Effects of mutations in a minibinder directed against an MmcQ-like protein

The target was an MmcQ-like protein from Vibrionaceae, with the sequence: MMRSAMNKEQIIEFILTLPEAELDYPFGTDVMVFKVLGKMFALIIVNDGIVDINLKGAPADNEALASMFTAIRPGYHMNKKHWITVSVTEEIEDGMLKGLIDRSYDLVVAKLKKADRERLAIHR

The starting minibinder had the sequence: SMTVKERLEAIFQEARRLFFALIRYLSPDVAGYRAYIRELRRLRREARRAKAEVDTPEAREKLKRVESLINLLESLLEDAEADAAAAAQ

Predicted structure:
Amino acid sequence: MMRSAMNKEQIIEFILTLPEAELDYPFGTDVMVFKVLGKMFALIIVNDGIVDINLKGAPADNEALASMFTAIRPGYHMNKKHWITVSVTEEIEDGMLKGLIDRSYDLVVAKLKKADRERLAIHR
Amino acid sequence: SMTVKERLEAIFQEARRLFFALIRYLSPDVAGYRAYIRELRRLRREARRAKAEVDTPEAREKLKRVESLINLLESLLEDAEADAAAAAQ
Repeated sequence: MMRSAMNKEQIIEFILTLPEAELDYPFGTDVMVFKVLGKMFALIIVNDGIVDINLKGAPADNEALASMFTAIRPGYHMNKKHWITVSVTEEIEDGMLKGLIDRSYDLVVAKLKKADRERLAIHR
Repeated sequence: SMTVKERLEAIFQEARRLFFALIRYLSPDVAGYRAYIRELRRLRREARRAKAEVDTPEAREKLKRVESLINLLESLLEDAEADAAAAAQ
């Protein structure tokens, strides 16, 4: 039995459950930027029906993930150690993807001002 | 001479090209990174000049898209700088 990967709509729905997550479409519907207080924590690009999601992570964790999964590779070039690109395929289990999204959100929130971090934590 | 709407479209397309260059999976060197910062600052200045001339709903909408994309690029650069500073600590 083949497991289905999360589709774009399921991924968007999950991301928008995160406190104060906002979605922006800078170039129409194929590029989706998710921000918390103006800081991007996820970027979705759809290429030929394939959902690629860019997520922040610790450099050592990102390196390990990229070595373990063909669907995972270093992210965008100006900060490639801190970002991965995940192609959402059957290789990527739903719970794993949700965990990587949570990780990215939490890392971005951790760099916000203390008052903002504390306010967002109430809703976490 | 170009209309304000045409100038905003040109700025938008340059910002779009910069965005996709920044998210490509190939890594440029440090000089390439600094060149992107300079280009973004130029685009911000050009957008500010164009803003003073915006006079139609269509130009206002295009300006909003331009400013949103420039803000995104600035946020990405700030994030990268913050990560670099934290790693040096």

All structures and effects were computed rather than measured, each effect resting on a score given to the predicted interface.

The first candidate, with p.Phe19Met and p.Phe20Met in helix 1 and p.Arg65Tyr in helix 3, was predicted to weaken binding greatly. In the starting design, which remained the template, both phenylalanines lay against target Phe27, with binder Phe19 also reaching target Leu43 and binder Phe20 reaching target Val31. Binder Arg65 only grazed target Pro26. The candidate could not be placed reliably, perhaps because flexible methionines covered this hydrophobic patch less well than aromatic rings.

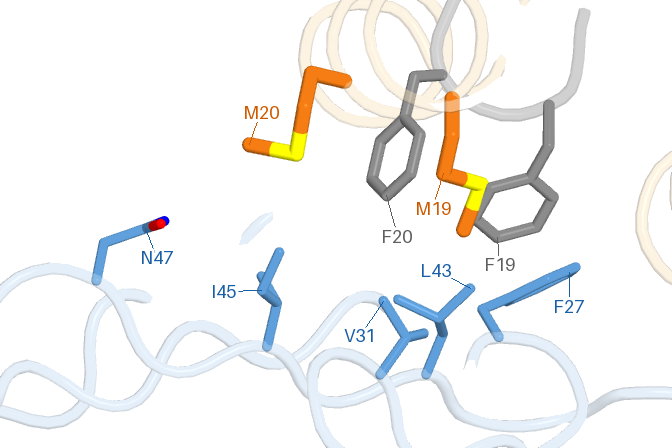
Binder p.Phe19Met and p.Phe20Met, with old side chains in gray and new ones in orange, beside target Phe27, Val31 and Leu43 in blue. Each close-up shows one of several predicted models, with close polar atoms joined by dashes; some don't hold up in repeat predictions, and the text doesn't count them.

Combining the loop mutation p.Leu26Pro with p.Asn71Glu, p.Leu72Val and p.Ala86Glu in helix 3 gave a candidate that was superior by the score. Binder Asn71 had lacked a stable partner, whereas Glu71 formed a salt bridge with target Lys35 and rested against Gly38. Binder Val72 kept the contact with target Val33 and added Met40, while binder positions 26 and 86 still made little or no contact. The new charge pair plausibly helped, although salt bridges elsewhere were lost. All four mutations entered the template.

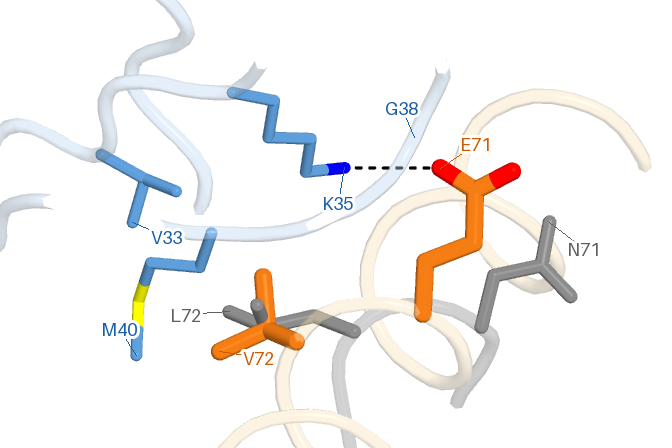
Binder p.Leu72Val and p.Asn71Glu with target Val33, Lys35, Gly38 and Met40.

A candidate carrying p.Ile23Gln in helix 1, p.Tyr25Thr in the loop, and p.Glu71His and p.Asp83Asn in helix 3 was far inferior by the score. In the template, Ile23 touched target Met78, Tyr25 hydrogen-bonded through its backbone to target His77, and Glu71 paired with target Lys35; binder Asp83 was peripheral. No dependable complex emerged, possibly because a hydrophobic contact and a charge pair were disturbed together.

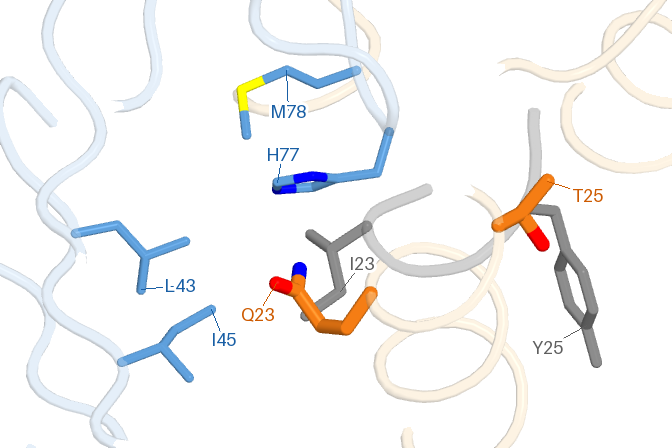
Binder p.Ile23Gln and p.Tyr25Thr near target Leu43, Ile45, His77 and Met78.

The mutations p.Ser27Leu in the loop and p.Arg65Phe and p.Asp79Thr in helix 3 were predicted to weaken binding sharply. Binder Asp79 had formed salt bridges with target Lys56 and Lys111, which neutral threonine exchanged for a hydrogen bond to target Asn79. Binder position 65 gave up a hydrogen bond to the backbone of target Pro26 and leaned on target Phe27, while binder position 27 stayed marginal. The binder shifted, and its Phe12 and Arg16 lost contact with target Phe27.

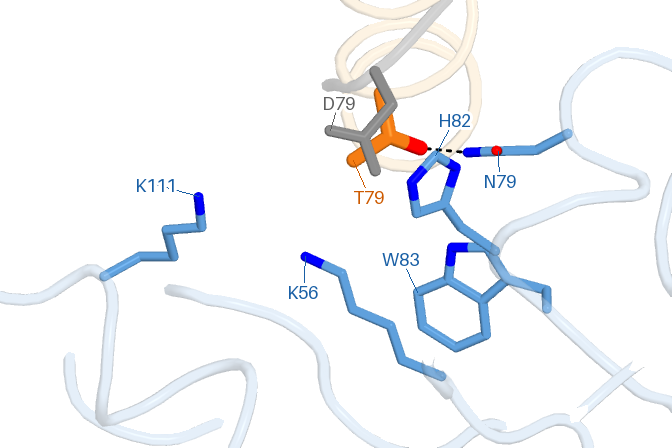
Binder p.Asp79Thr among target Lys56, Asn79, His82 and Lys111.

With p.Arg16Ile and p.Arg24Asn in helix 1 and p.Asp79Gln in helix 3, the next candidate was far inferior by the score. Binder Arg16 had lain against target Phe27, whereas binder Arg24 only brushed target His77. The binding mode became uncertain, so new contacts could not be assigned. Glutamine, like threonine, removed the charge facing target Lys56 and Lys111, suggesting that an acid mattered there.

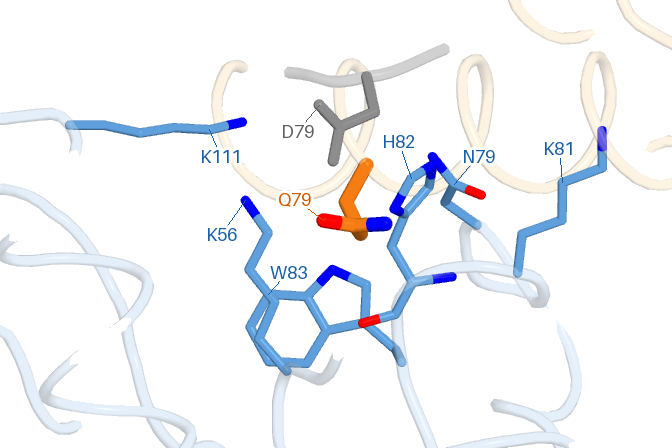
Binder p.Asp79Gln, overlaid on the template's pose, with target Lys56, Asn79, His82 and Lys111.

Introducing p.Arg24Asn together with p.Ser68Trp, p.Glu71Asn and p.Ser75Asn in helix 3 was predicted to weaken binding severely. The three helix 3 residues had provided a row of polar contacts: Ser68 with target Asp24 and Lys35, Glu71 with target Lys35, and Ser75 with the backbone of target Met40. The candidate found no convincing orientation. Tryptophan may have been too bulky for this close approach, and asparagine could not preserve the salt bridge.

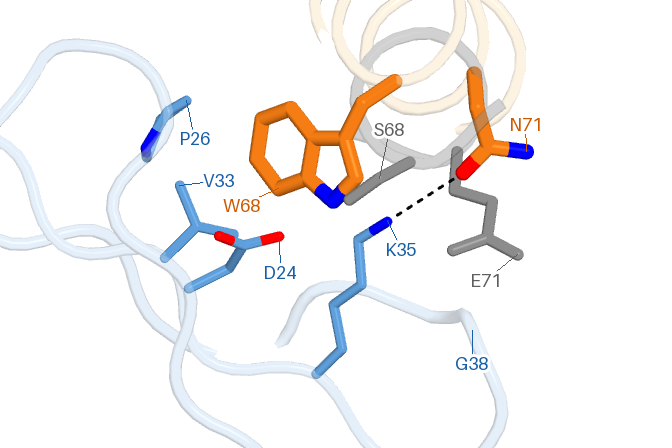
Binder p.Ser68Trp and p.Glu71Asn beside target Asp24, Pro26 and Lys35.

The candidate with p.Phe12Tyr in helix 1, p.Tyr25Gly in the loop and p.Ala80Gln in helix 3 was inferior by the score. Binder Tyr12 traded packing against target Phe27 for a hydrogen bond to the backbone of target Pro26, and binder Gly25 retained the backbone bond to target His77. Binder Gln80 hydrogen-bonded to target Met78 and Asn79, where alanine had made almost no contact. These contacts did not explain the decline.

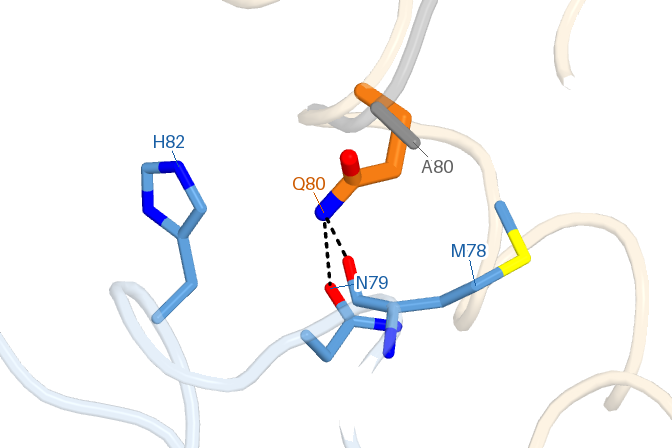
Binder p.Ala80Gln with target Met78, Asn79 and His82.

Three mutations in helix 3, p.Leu69Gln, p.Ser75Glu and p.Asp79Glu, were together predicted to strengthen binding. Binder Gln69 preserved the contact with target Phe27 and also packed against target Pro26, hydrogen-bonding to its backbone as leucine could not. Binder Glu75 kept the bond to the backbone of target Met40 and extended along target Lys39. Binder Glu79 still paired with target Lys56, though no longer with Lys111. In helix 1, Arg16 gained a salt bridge to target Asp30 and Phe19 reached target Ile45. No single mutation could be credited, and all three were carried into the template.

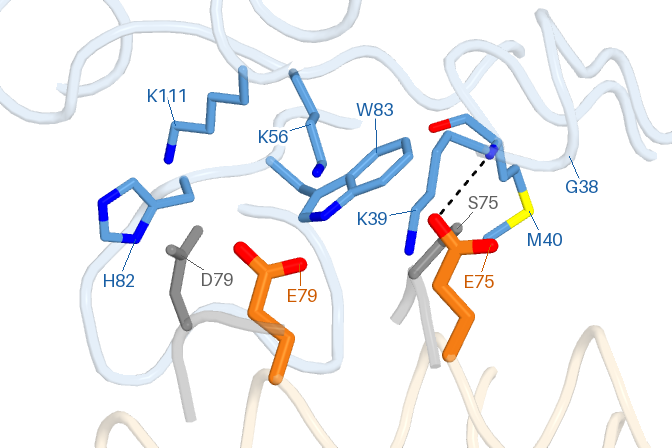
Binder p.Ser75Glu and p.Asp79Glu near target Lys39, Met40, Lys56 and Lys111.

Adding p.Phe20Val and p.Leu22Tyr in helix 1 and p.Tyr25Pro in the loop produced a candidate inferior by the score. Binder Val20 lost the contact that phenylalanine had made with target Val31, and binder Tyr22 lost the leucine's faint contact with target Tyr76. Binder Pro25 now met that tyrosine, but binder Ile23 left target Ile45. Thinner coverage of the hydrophobic strand residues was a likely cost.

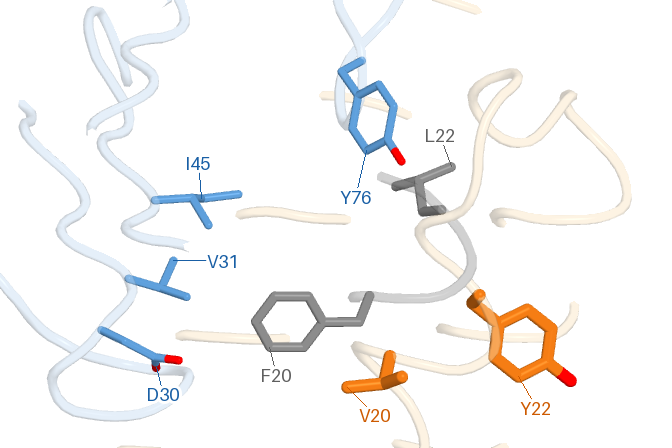
Binder p.Leu22Tyr and p.Phe20Val with target Val31, Ile45 and Tyr76.

For p.Gln69Trp, p.Leu76Thr and p.Asp83Glu, all in helix 3, the prediction was much weaker binding. Binder Trp69 kept none of the glutamine's contacts with target Pro26 and Phe27, and the smaller, more polar Thr76 no longer reached target Met40 and His77. Although binder Glu83 gained hydrogen bonds to target Asn79 and His82, the binder moved and lost its salt bridge to target Lys35.

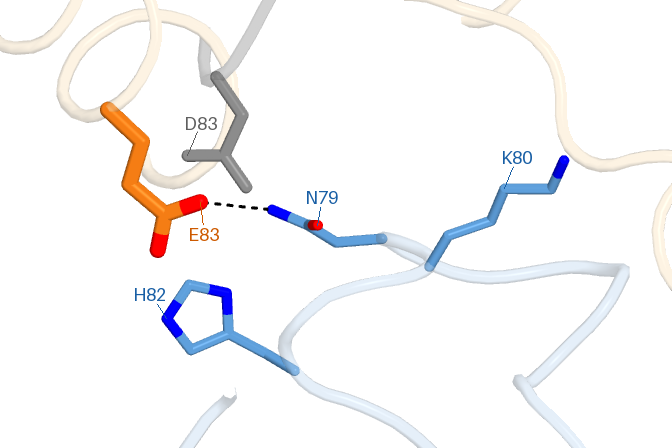
Binder p.Asp83Glu beside target Asn79, Lys80 and His82.

The loop mutations p.Tyr25Pro and p.Ser27Pro, with p.Ser68Ala in helix 3, left the score essentially unchanged. The prolines brought previously unengaged positions against target Tyr76 and His77, respectively. Binder Ala68 replaced a hydrogen bond to target Asp24 with nonpolar contact at target Pro26, and binder Val72 parted from target Met40. Gains and losses apparently balanced, and the template was kept.

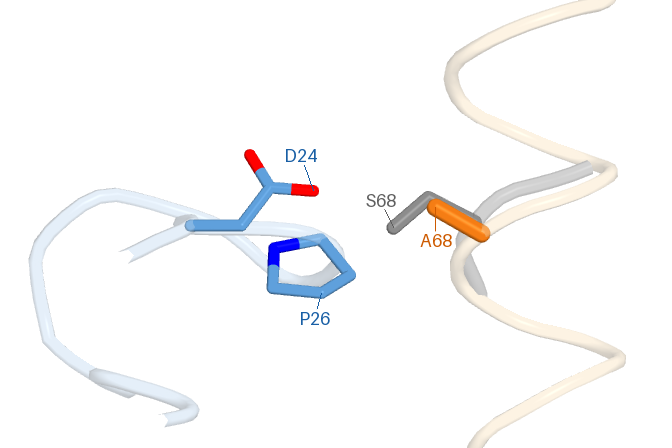
Binder p.Ser68Ala with target Asp24 and Pro26.

A candidate bearing p.Ile23Tyr in helix 1 and p.Glu75Val and p.Leu76Tyr in helix 3 was inferior by the score. Binder Tyr23 added contact with target Tyr76, and the binder's own Tyr76 exchanged target His77 for Leu43 and Met78. Binder Val75 touched target Met40 and Trp83 but could not make the glutamate's hydrogen bond. Salt bridges to target Asp30 and Lys56 also disappeared, so the new packing seemingly did not repay the polar losses.

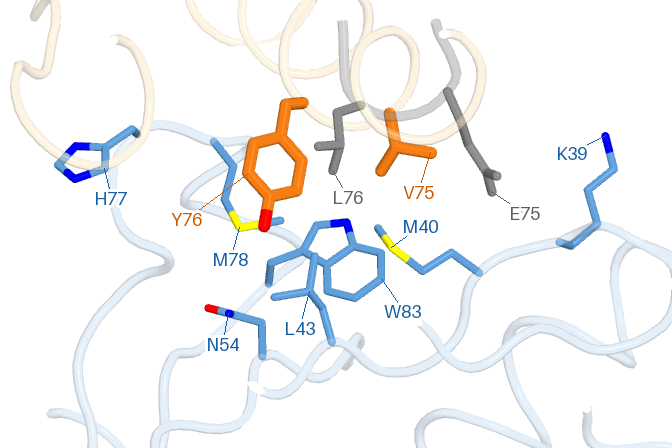
Binder p.Leu76Tyr and p.Glu75Val among target Met40, Leu43, Met78 and Trp83.

Together, p.Arg16His in helix 1 and p.Gln69Phe and p.Glu75Trp in helix 3 were predicted to weaken binding greatly. Each new ring found a surface: His16 at target Phe27, Phe69 at target Pro26 and Phe27, and Trp75 at target Met40 and Trp83. However, the hydrogen bonds to the target backbone at Phe27, Pro26 and Met40 were lost, as was the salt bridge to target Asp30. Packing again appeared a poor substitute for directional polar contacts.

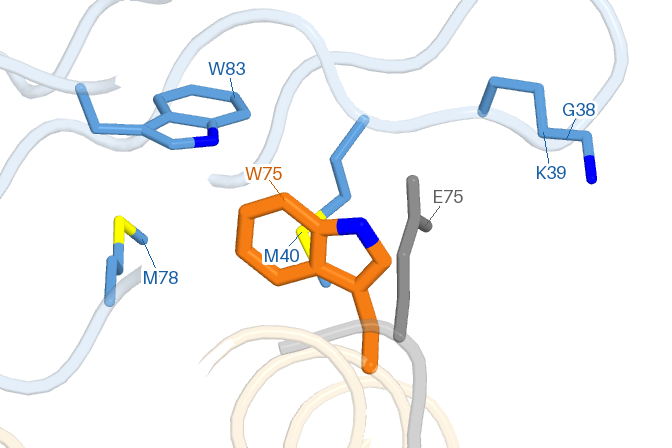
Binder p.Glu75Trp near target Lys39, Met40 and Trp83.

The combination of p.Ala21Ser in helix 1 with p.Glu75Asp and p.Ala87Lys in helix 3 proved inferior by the score. Binder positions 21 and 87 had no lasting contact before or after. Binder Asp75 kept the negative charge but only skimmed target Gly38, Lys39 and Met40, without the backbone hydrogen bond. Since neutral serine had also made that bond, geometry probably mattered more than charge here.

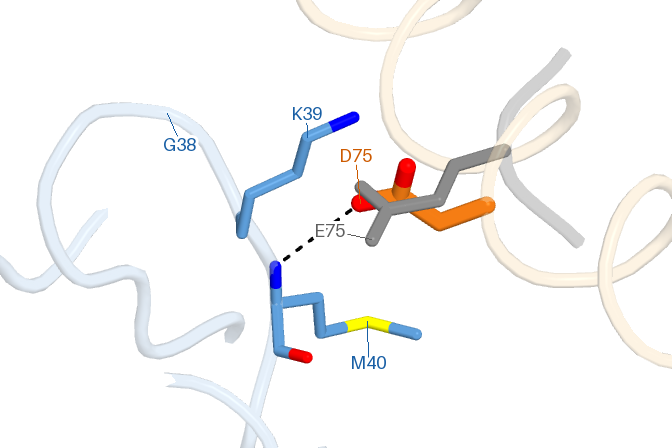
Binder p.Glu75Asp with target Gly38, Lys39 and Met40.

When p.Phe12Tyr in helix 1 accompanied p.Ser27Pro in the loop and p.Ser68Ala in helix 3, binding was predicted to strengthen. Binder Tyr12, with its added hydroxyl, hydrogen-bonded to the backbone of target Pro26 instead of lying against target Phe27. Binder Ala68 settled against the same proline, giving up the serine's bond to target Asp24, and binder Pro27 made no persistent contact. Comparison with the earlier candidate sharing p.Ser27Pro and p.Ser68Ala pointed to the tyrosine, but that candidate also carried p.Tyr25Pro, and p.Phe12Tyr had once been part of an inferior combination. The three mutations joined the template together.

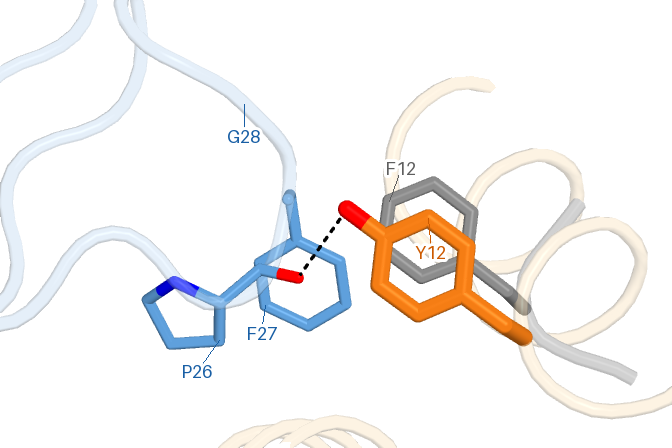
Binder p.Phe12Tyr beside target Pro26, Phe27 and Gly28.

The mutations p.Pro26Ile in the loop, p.Tyr33Asn in helix 2 and p.Asp83Pro in helix 3 were predicted to weaken binding. Binder Ile26 preserved the contacts with target Tyr76 and His77, but the shorter Asn33 lost a hydrogen bond to the backbone of target Tyr76. Binder Pro83 lost contact with target Asn79 and Lys80 and may have distorted its helix, where Glu79 no longer hydrogen-bonded to target Trp83.

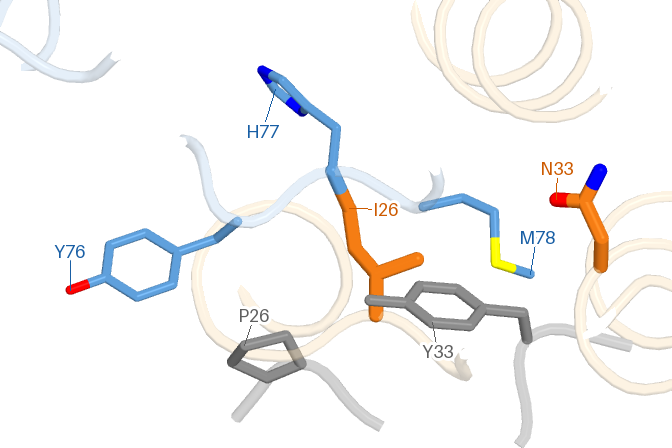
Binder p.Pro26Ile and p.Tyr33Asn with target Tyr76, His77 and Met78.

A candidate with p.Phe19His and p.Phe20Val in helix 1 and p.Glu71Arg in helix 3 was far inferior by the score. Binder Phe19 had nestled among target Phe27, Val31, Leu43 and Ile45, with binder Phe20 also covering Val31. No reliable complex was predicted. A more polar ring and a smaller side chain probably suited this patch poorly, and arginine would be expected to repel target Lys35, the glutamate's former partner.

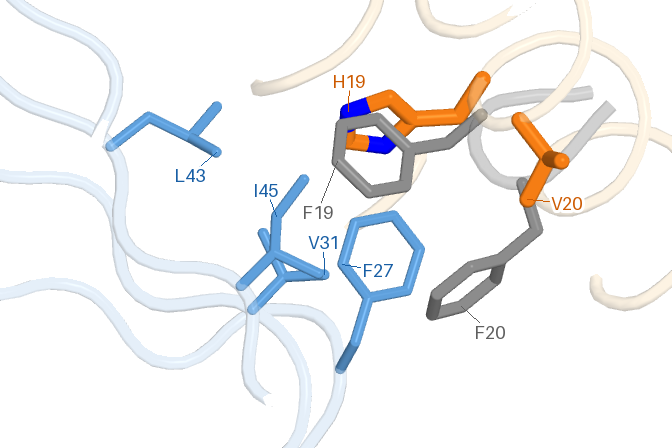
Binder p.Phe19His and p.Phe20Val near target Phe27, Val31, Leu43 and Ile45.

The best design overall carried p.Phe12Tyr, p.Leu26Pro, p.Ser27Pro, p.Ser68Ala, p.Leu69Gln, p.Asn71Glu, p.Leu72Val, p.Ser75Glu, p.Asp79Glu and p.Ala86Glu. It was far superior to the starting design by the score, and its interface was predicted with confidence. Its sequence was: SMTVKERLEAIYQEARRLFFALIRYPPPDVAGYRAYIRELRRLRREARRAKAEVDTPEAREKLKRVEAQIEVLEELLEEAEADAAEAAQ

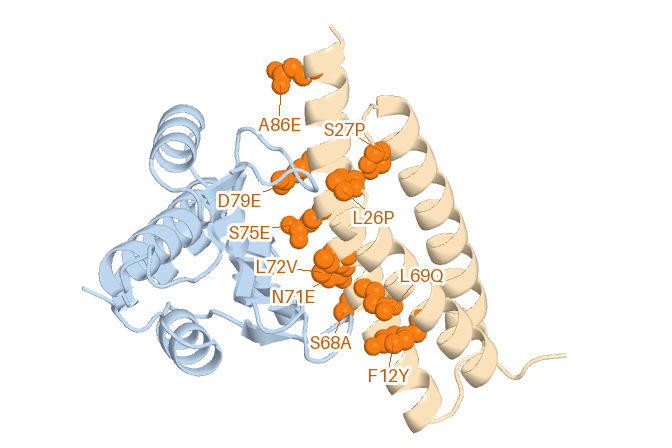
The whole final complex, with the target in pale blue, the binder in pale orange and side chains that differ from the start as orange spheres.

Taken together, the predictions favored a hydrophobic centre bordered by well-placed polar groups, although every preference was inferred from mutations made in combination. In helix 1, aromatic Phe19 and Phe20 and aliphatic Ile23 covered the target patch of Phe27, Val31, Leu43 and Ile45. In helix 3, nonpolar Val72, Leu73 and Leu76 extended this coverage across target Phe27, Val33, Met40 and Met78. Around this centre, the favored side chains hydrogen-bonded to the target backbone: binder Tyr12 and Gln69 to target Pro26, binder Arg16 to target Phe27, binder Glu75 to target Met40, and binder Tyr33 to target Tyr76. The predictions also favored a small residue at binder position 68, an acid at 71 opposite target Lys35, and another acid at 79 near target Lys56 and Trp83.

They disfavored combinations that replaced the central phenylalanines, removed either of those two acids, put large rings at binder positions 68, 69 or 75, or shortened binder Glu75 to aspartate. Extra packing was generally not rewarded when it displaced hydrogen bonds to the target backbone.